Q: What is the target, and where does the binder sit?

A: It is an acyl dehydratase from Bauldia, possibly a single domain of it. The binder, a nanobody, lies across several strands and an adjoining loop. All structures and binding outcomes here come from computation, not experiment.

Q: The target sequence is: MIYDDIIVGSAHDFGAHTFTREEIKRFAGLYDPQHFHVDEDAAADSLLGGLCASGWHTASVMVGLLSRYFAREAERARLSGRPAAPMGPSPGFDDLRWIRPVYPDDTIAFVGEVSAKRVSKSRPQWGLVSIETTGANQKGEPVFSFIGHVFVARNAAP

The starting nanobody is: QVKLEESGGGSVQTGGSLRLTCAASGRLDSRYTMGWFRQAPGKEREFVSGIFLSVGIAGYADSVKGRFTISRDNAKNTVDLQMNSLKPEDTAIYYCAAVDIRKALTEPGDIDYWGQGTQVTVSS

The two are predicted to dock like this:
Amino acid sequence: MIYDDIIVGSAHDFGAHTFTREEIKRFAGLYDPQHFHVDEDAAADSLLGGLCASGWHTASVMVGLLSRYFAREAERARLSGRPAAPMGPSPGFDDLRWIRPVYPDDTIAFVGEVSAKRVSKSRPQWGLVSIETTGANQKGEPVFSFIGHVFVARNAAP
Amino acid sequence: QVKLEESGGGSVQTGGSLRLTCAASGRLDSRYTMGWFRQAPGKEREFVSGIFLSVGIAGYADSVKGRFTISRDNAKNTVDLQMNSLKPEDTAIYYCAAVDIRKALTEPGDIDYWGQGTQVTVSS
């Protein structure tokens, strides 16, 4: 997939992930060891009402799904003879929200909508694509959102 | 313009089964979730079950877990609710619903599209 193939307003299914109790504690123990992410009893007494995933854990899973999605799309294009290139780097994001807690055994599905694109003035072989990504749990309740920005090549990779 | 149409309602004895189908006319992309609500006489509409159209991830209200199964058929553009082990308290009008993923499928006020409803009656 290259810049010209990207349609503003298009929706993209990045896939889903089930957050197990064990992985929640593991991630938080290393990267976000707040009591409500690591300690069942303390979490039960907290404002959140129980053990839940770090917001950064949720964001990290989303980036993994997004990255694998676009890699698959590039490979699909290449195999069908269409122009393809790998995704470029991200210069950042806007409006990150952790809307609702993610509890053990919740499954979160992530969908991105392309909200904008523009050719980079300083690097015209690249375009900057903005993607509004929402994560929702198995009951259809939003838990995560942000607007991610990523460079996308305008020409096929050799 | 999306329109939702339910079918499969009816009457059954306690312990029986029914299968509801919701057919969507018009385009729903992967940003949408679909599901079922119900409204018993004198009560508010309540969430029953939901499903993501693209990945098939399903969720259920606690009152129906293990008894109801939601599924989708993207080729037919339908969503089904298989209702087993029915109880008199399951008696209600069942509504198909669809909502953008940025809003909560569990909140009736957020729903973008409603079906007309189909009656389910479970007798003792």

Numbering sequentially along each chain, what touches what?

A: In CDR1, binder R31 forms a salt bridge with target E113. In CDR2, F52 rests on target A109, A136 and N137, and G59 hydrogen-bonds backbone to backbone with target Q138. In CDR3, I101 covers target V111, T134 and A136, R102 pairs with target E113 and E132, and L105 and T106 hold the target loop around G140. This design is our first reference.

Q: What verdict would you give D29Y, R102I and L105F together?

A: Very unfavourable; predicted binding drops sharply, and the variant finds no reliable placement. Isoleucine cannot make R102's salt bridges with target E113 and E132, a plausible cost. But the rings added at binder 29, near target A11, and 105, against target G140, could also contribute.

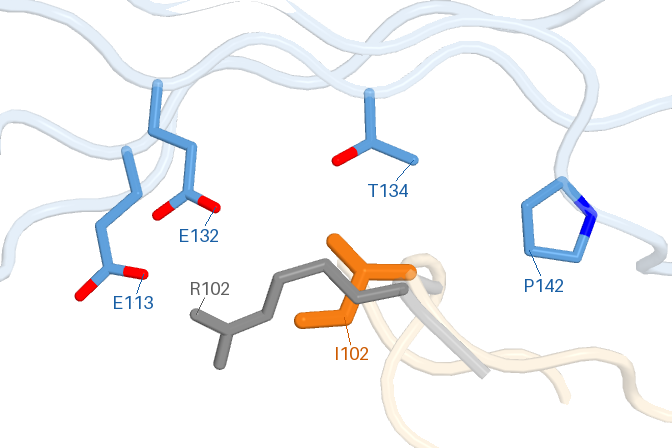
R102I laid onto the earlier design's pose near target E113, E132 and T134, with the old side chain gray, the new one orange and target residues blue. Only one of the repeated predictions is pictured each time, with dashes for its possible hydrogen bonds; the discussion ignores those that don't recur across predictions.

Q: If we swap in F52Y, I57L and L105N, does the binder hold on any differently?

A: Yes, it is predicted to lose much of its hold, with no dependable pose. The mutations add a hydroxyl where F52 meets target A109 and A136, reshape the side chain against target T107 and Q138, and put a polar group by target G140. Their effects cannot be separated.

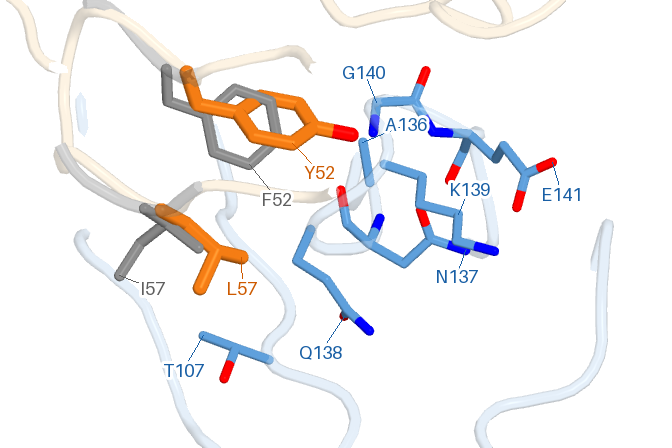
F52Y and I57L laid onto the earlier design's pose near target T107, A136, N137 and Q138.

Q: Could F52L, K103L and T106D give a tighter hold?

A: No, the predicted hold is far looser and the placement uncertain. Binder 52 loses its ring, and 103, at the edge of the interface, loses its charge. Aspartate at 106 may repel target E141, to which the threonine hydrogen-bonds, though this variant does not isolate that.

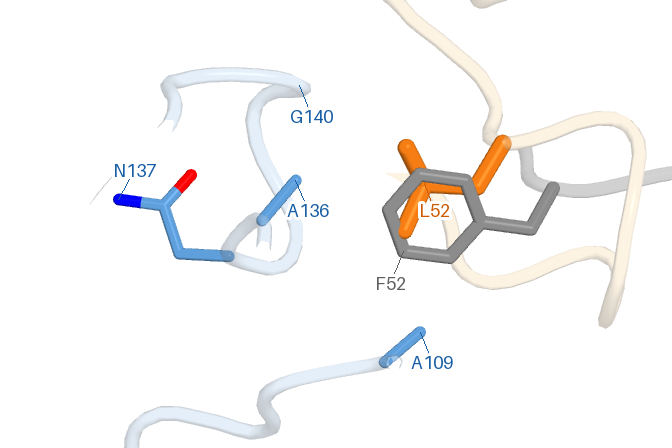
F52L with target A109, A136, N137 and G140.

Q: Does binding survive A104S intact?

A: Yes, and it is predicted to improve. Alanine and serine at this CDR3 position both only graze target R100, G140, E141 and P142, while binder F52 gains contact with target Q138. A subtle shift in fit is possible, but the contacts do not really explain the gain. This variant becomes the reference.

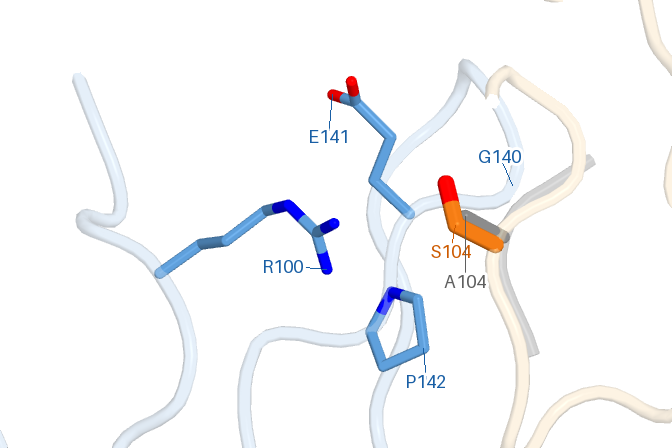
A104S with target R100, G140, E141 and P142.

Q: Is T106I harmful or helpful?

A: Very harmful, according to the prediction, which settles on no clear pose. Binder T106 lies against target E141 and hydrogen-bonds to it. Isoleucine keeps the branched shape but is larger and has no hydroxyl, suggesting that this spot needs a small hydrogen-bonding partner.

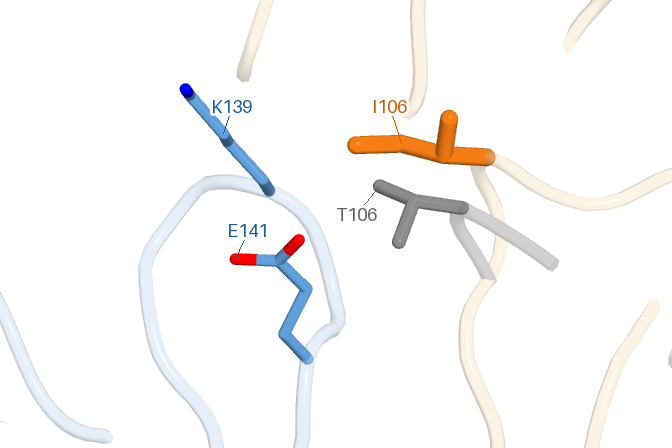
T106I with target K139 and E141.

Q: Does R102Y bring about stronger binding than the reference?

A: No, predicted binding weakens greatly, leaving no trustworthy pose. Arginine bridges to target E113 and E132 and leans on T134. Tyrosine is neutral and much less flexible, so it probably suits this acidic patch poorly.

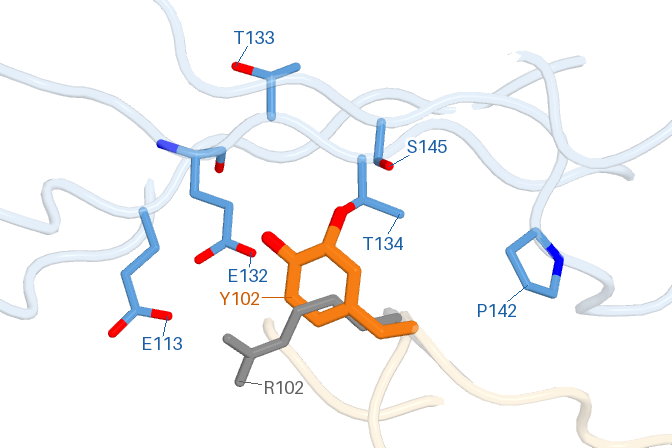
R102Y with target E113, E132, T134 and P142.

Q: What is your verdict on G59D?

A: Strongly unfavourable; computed binding falls, and no convincing placement emerges. The backbone of binder G59 hydrogen-bonds to that of target Q138. Such a close approach may leave little room for a side chain.

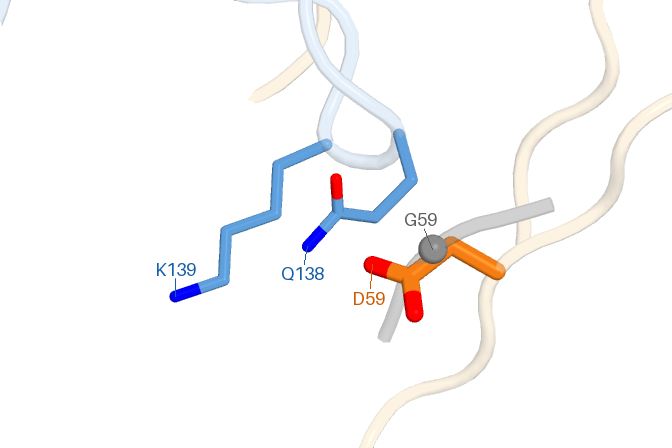
G59D with target Q138 and K139.

Q: With D29N, F52N and K103I swapped in, does the hold change?

A: Yes, the modelled hold is far weaker. F52 spreads over target A109, A136, N137, Q138 and G140, whereas asparagine only brushes A109. Binder 29 loses its faint contact and 103 stays peripheral. Binder T106 gains contact with target K139, but the S54 hydrogen bond to target D13 and the R102 salt bridge to target E113 disappear. Losing the ring is a likely, though unproven, cause.

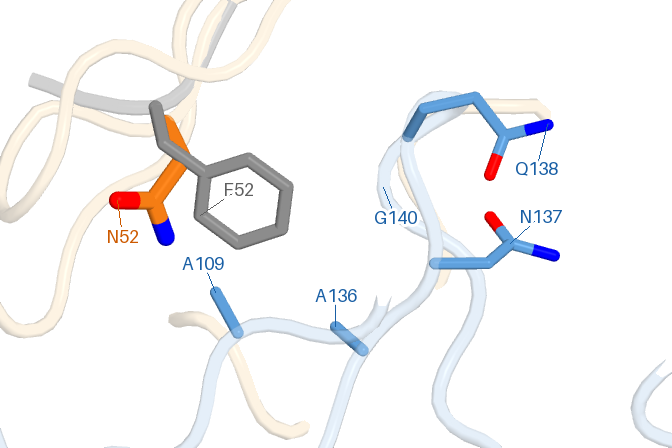
F52N with target A109, A136, N137, Q138 and G140.

Q: Could I57A, A58L and L105V tighten the hold?

A: No, a much looser hold is expected, with no reliable pose. Binder 57 and 105 both shrink, perhaps giving up contact with target T107, Q138 and G140, while 58 grows beside target Q138. Any of these could matter.

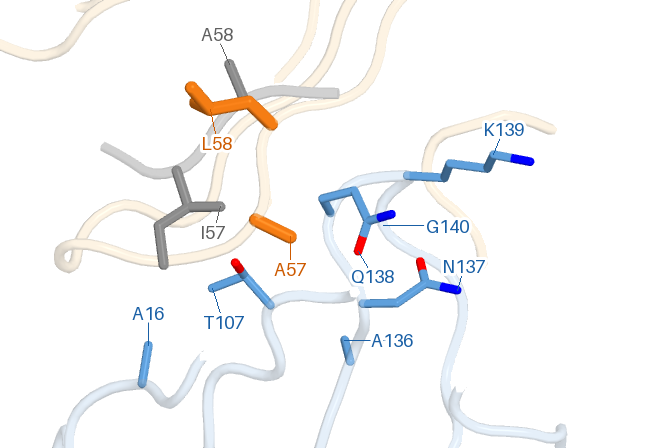
I57A and A58L with target A16, T107, Q138 and K139.

Q: Does binding come through S30I, F52H and V55N intact?

A: Yes, and the prediction improves. Where S30 skims target A11, H12, D13 and V111, isoleucine sits firmly against them. H52 keeps a ring on target A109 and A136 and hydrogen-bonds to the backbone of N137, although contact with Q138 and G140 fades. N55 touches the target only lightly, and binder S54 loses its hydrogen bond to target D13. Added nonpolar contact and the new bond may both help. All three mutations join A104S in the reference.

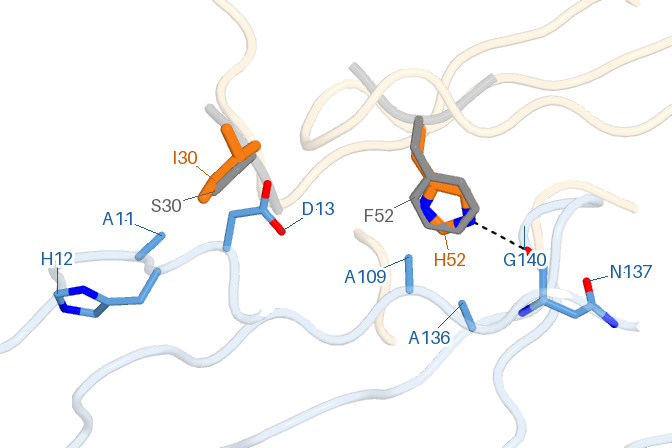
F52H and S30I with target A11, H12, D13, A109, A136 and N137.

Q: Is the combination of L28I, I30S and H52Y harmful or helpful?

A: Apparently very harmful; predicted binding falls and the pose becomes uncertain. Binder L28 has no lasting target contact. Serine at 30 presumably surrenders the isoleucine's packing, and tyrosine at 52 is unlikely to reproduce histidine's bond to target N137, but neither is tested alone.

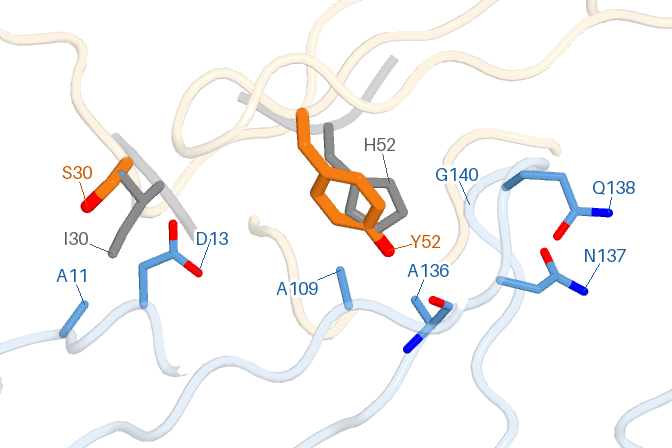
H52Y and I30S with target A11, D13, A109, A136 and N137.

Q: Does N55M produce stronger binding than the reference?

A: No, predicted binding roughly matches it. Asparagine lightly touches target D13, G15, A16 and A109, while methionine settles against D13 and G15. Closer contact here brings no evident benefit, so N55 stays.

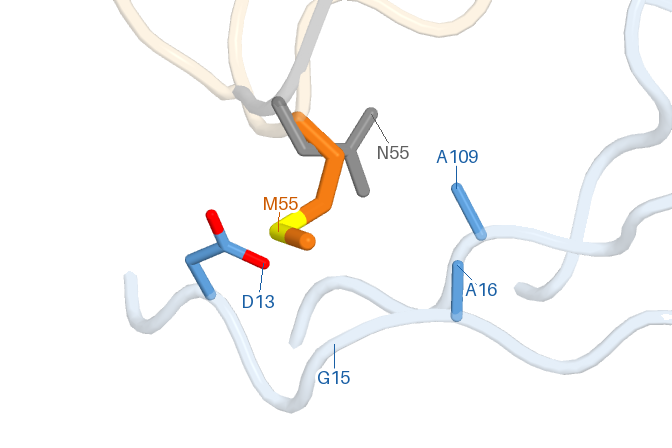
N55M with target D13, G15, A16 and A109.

Q: How would you judge N55R, A58Y and G59Q?

A: Very unfavourable; predicted binding goes far down. R55 gains a salt bridge with target D13 but also nears the like charge of target R72. Y58, like the alanine, just grazes target Q138. Q59 rests against target Q138 and K139 without glycine's backbone bond, and binder F47 loses contact with K139. Those costs seem to outweigh the new salt bridge.

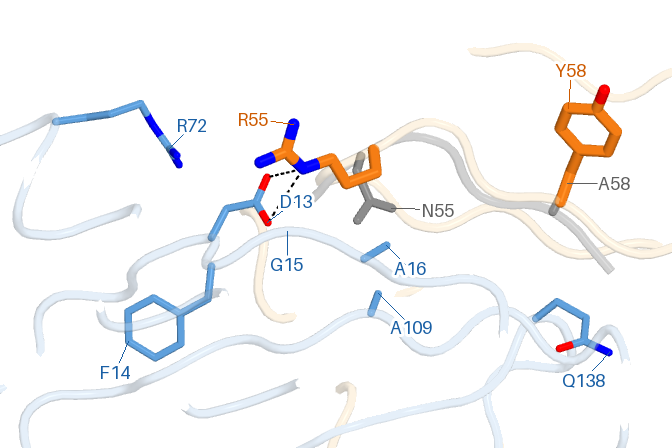
N55R and A58Y with target D13, G15, R72 and Q138.

Q: If we swap in S54A, N55H and G59Q, is the hold any different?

A: Yes, it is predicted to be far weaker, with no settled placement. Binder 54 loses its hydroxyl beside target D13, and 55 gains a ring nearby. G59Q is a suspect, given the result for G59D, but it again has company.

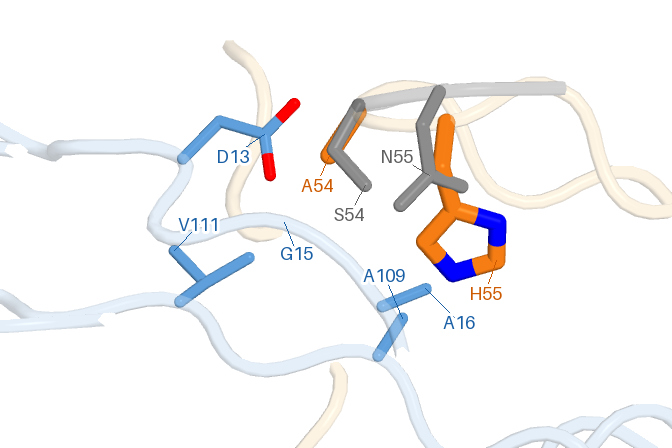
N55H and S54A with target D13, G15, A16 and A109.

Q: Could G59K alone give a tighter hold?

A: No, the computed hold is much looser and the pose unreliable. Lysine may disturb the backbone bond to target Q138, and it brings positive charge near target K139. Since aspartate also fares badly, size looks a better explanation than charge.

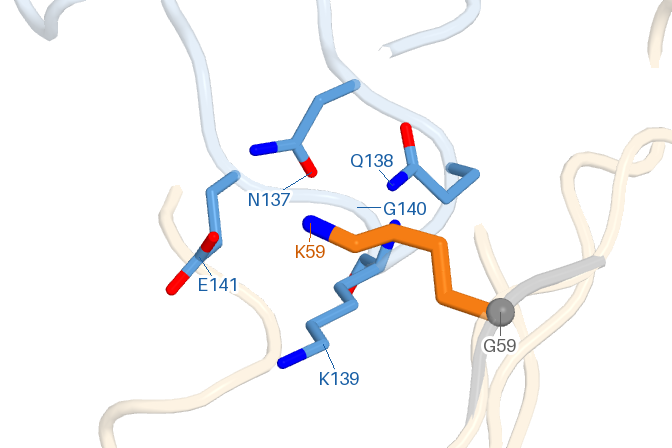
G59K laid onto the earlier design's pose near target Q138, K139 and G140.

Q: Does binding survive G59S intact?

A: No, it is predicted to weaken, though less drastically. Serine hydrogen-bonds to the backbone of target Q138 and touches K139, but glycine's backbone-to-backbone bond is gone. Binder F47, H52 and S54 lose contact with target K139, A109 and D13, respectively. Even a small side chain seems to nudge the binder out of position.

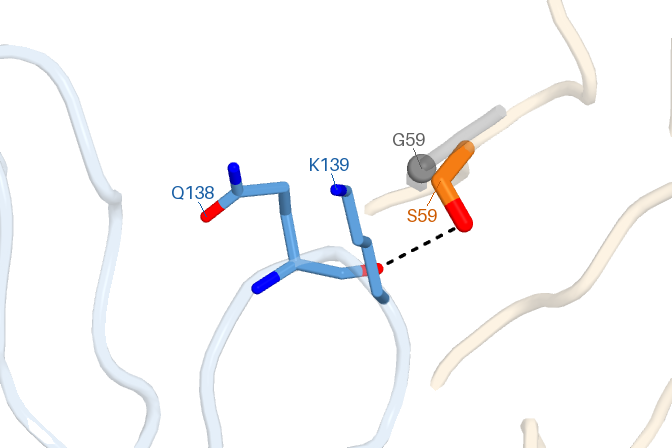
G59S with target Q138 and K139.

Q: Is R102K harmful or helpful?

A: Neither, apparently; predicted binding is about level. In the current reference, arginine forms a salt bridge with target E132 and lies against T134. Lysine gives up the T134 contact but bridges to both E113 and E132, suggesting that either positive side chain serves. The reference keeps R102.

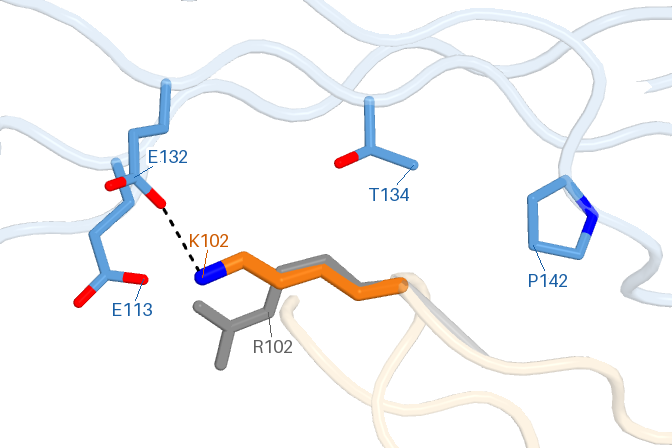
R102K with target E113, E132, T134 and P142.

Q: Does R102W bring about stronger binding than the reference?

A: No, predicted binding weakens. Tryptophan lies against target E132 and T134, but the salt bridge is lost. Its broad ring may compensate in part, while the lysine result points to charge as the better match.

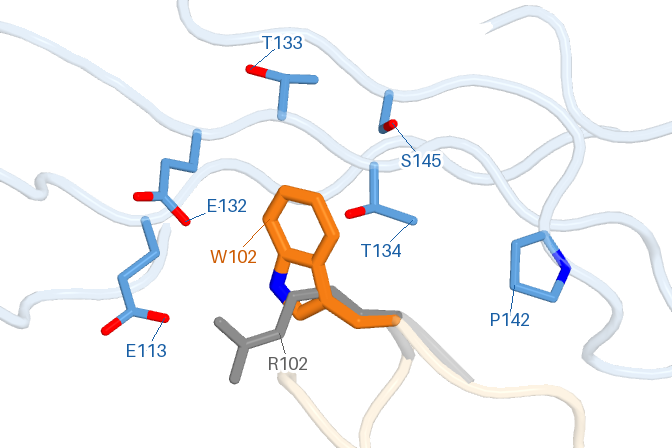
R102W with target E113, E132, T134 and P142.

Q: Which design comes out best overall?

A: The one carrying S30I, F52H, V55N and A104S. Its predicted binding is far better than the start's, and its interface is modelled with confidence.

Its sequence is: QVKLEESGGGSVQTGGSLRLTCAASGRLDIRYTMGWFRQAPGKEREFVSGIHLSNGIAGYADSVKGRFTISRDNAKNTVDLQMNSLKPEDTAIYYCAAVDIRKSLTEPGDIDYWGQGTQVTVSS

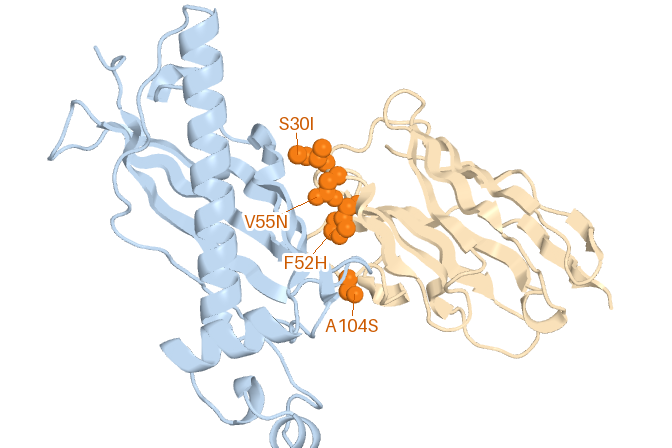
The whole final complex, with the target pale blue, the binder pale orange and side chains that differ from the start as orange spheres.

Q: So what does this target want from a binder?

A: Along the target loop, the predictions favour glycine at binder 59, bonding to the Q138 backbone, and threonine at 106, bonding to E141. At binder 102 they favour arginine or lysine facing the target's acidic E113 and E132. These have the clearest support from single mutations. Serine is also preferred to alanine at 104, for unclear reasons.

They favour isoleucine at binder 30, over target A11 and V111, and histidine at 52, covering target A109 and A136 while bonding to N137, though those arrive together with N55. Position 55 accepts asparagine or methionine. Binder R31, F47, S54, I57, I101 and L105 complete the modelled interface, without individual tests.

The predictions argue against adding a side chain at binder 59, putting a neutral aromatic at 102 or replacing the threonine at 106 with isoleucine. Leucine, asparagine and tyrosine at 52 also warrant caution, although they appear only alongside other mutations.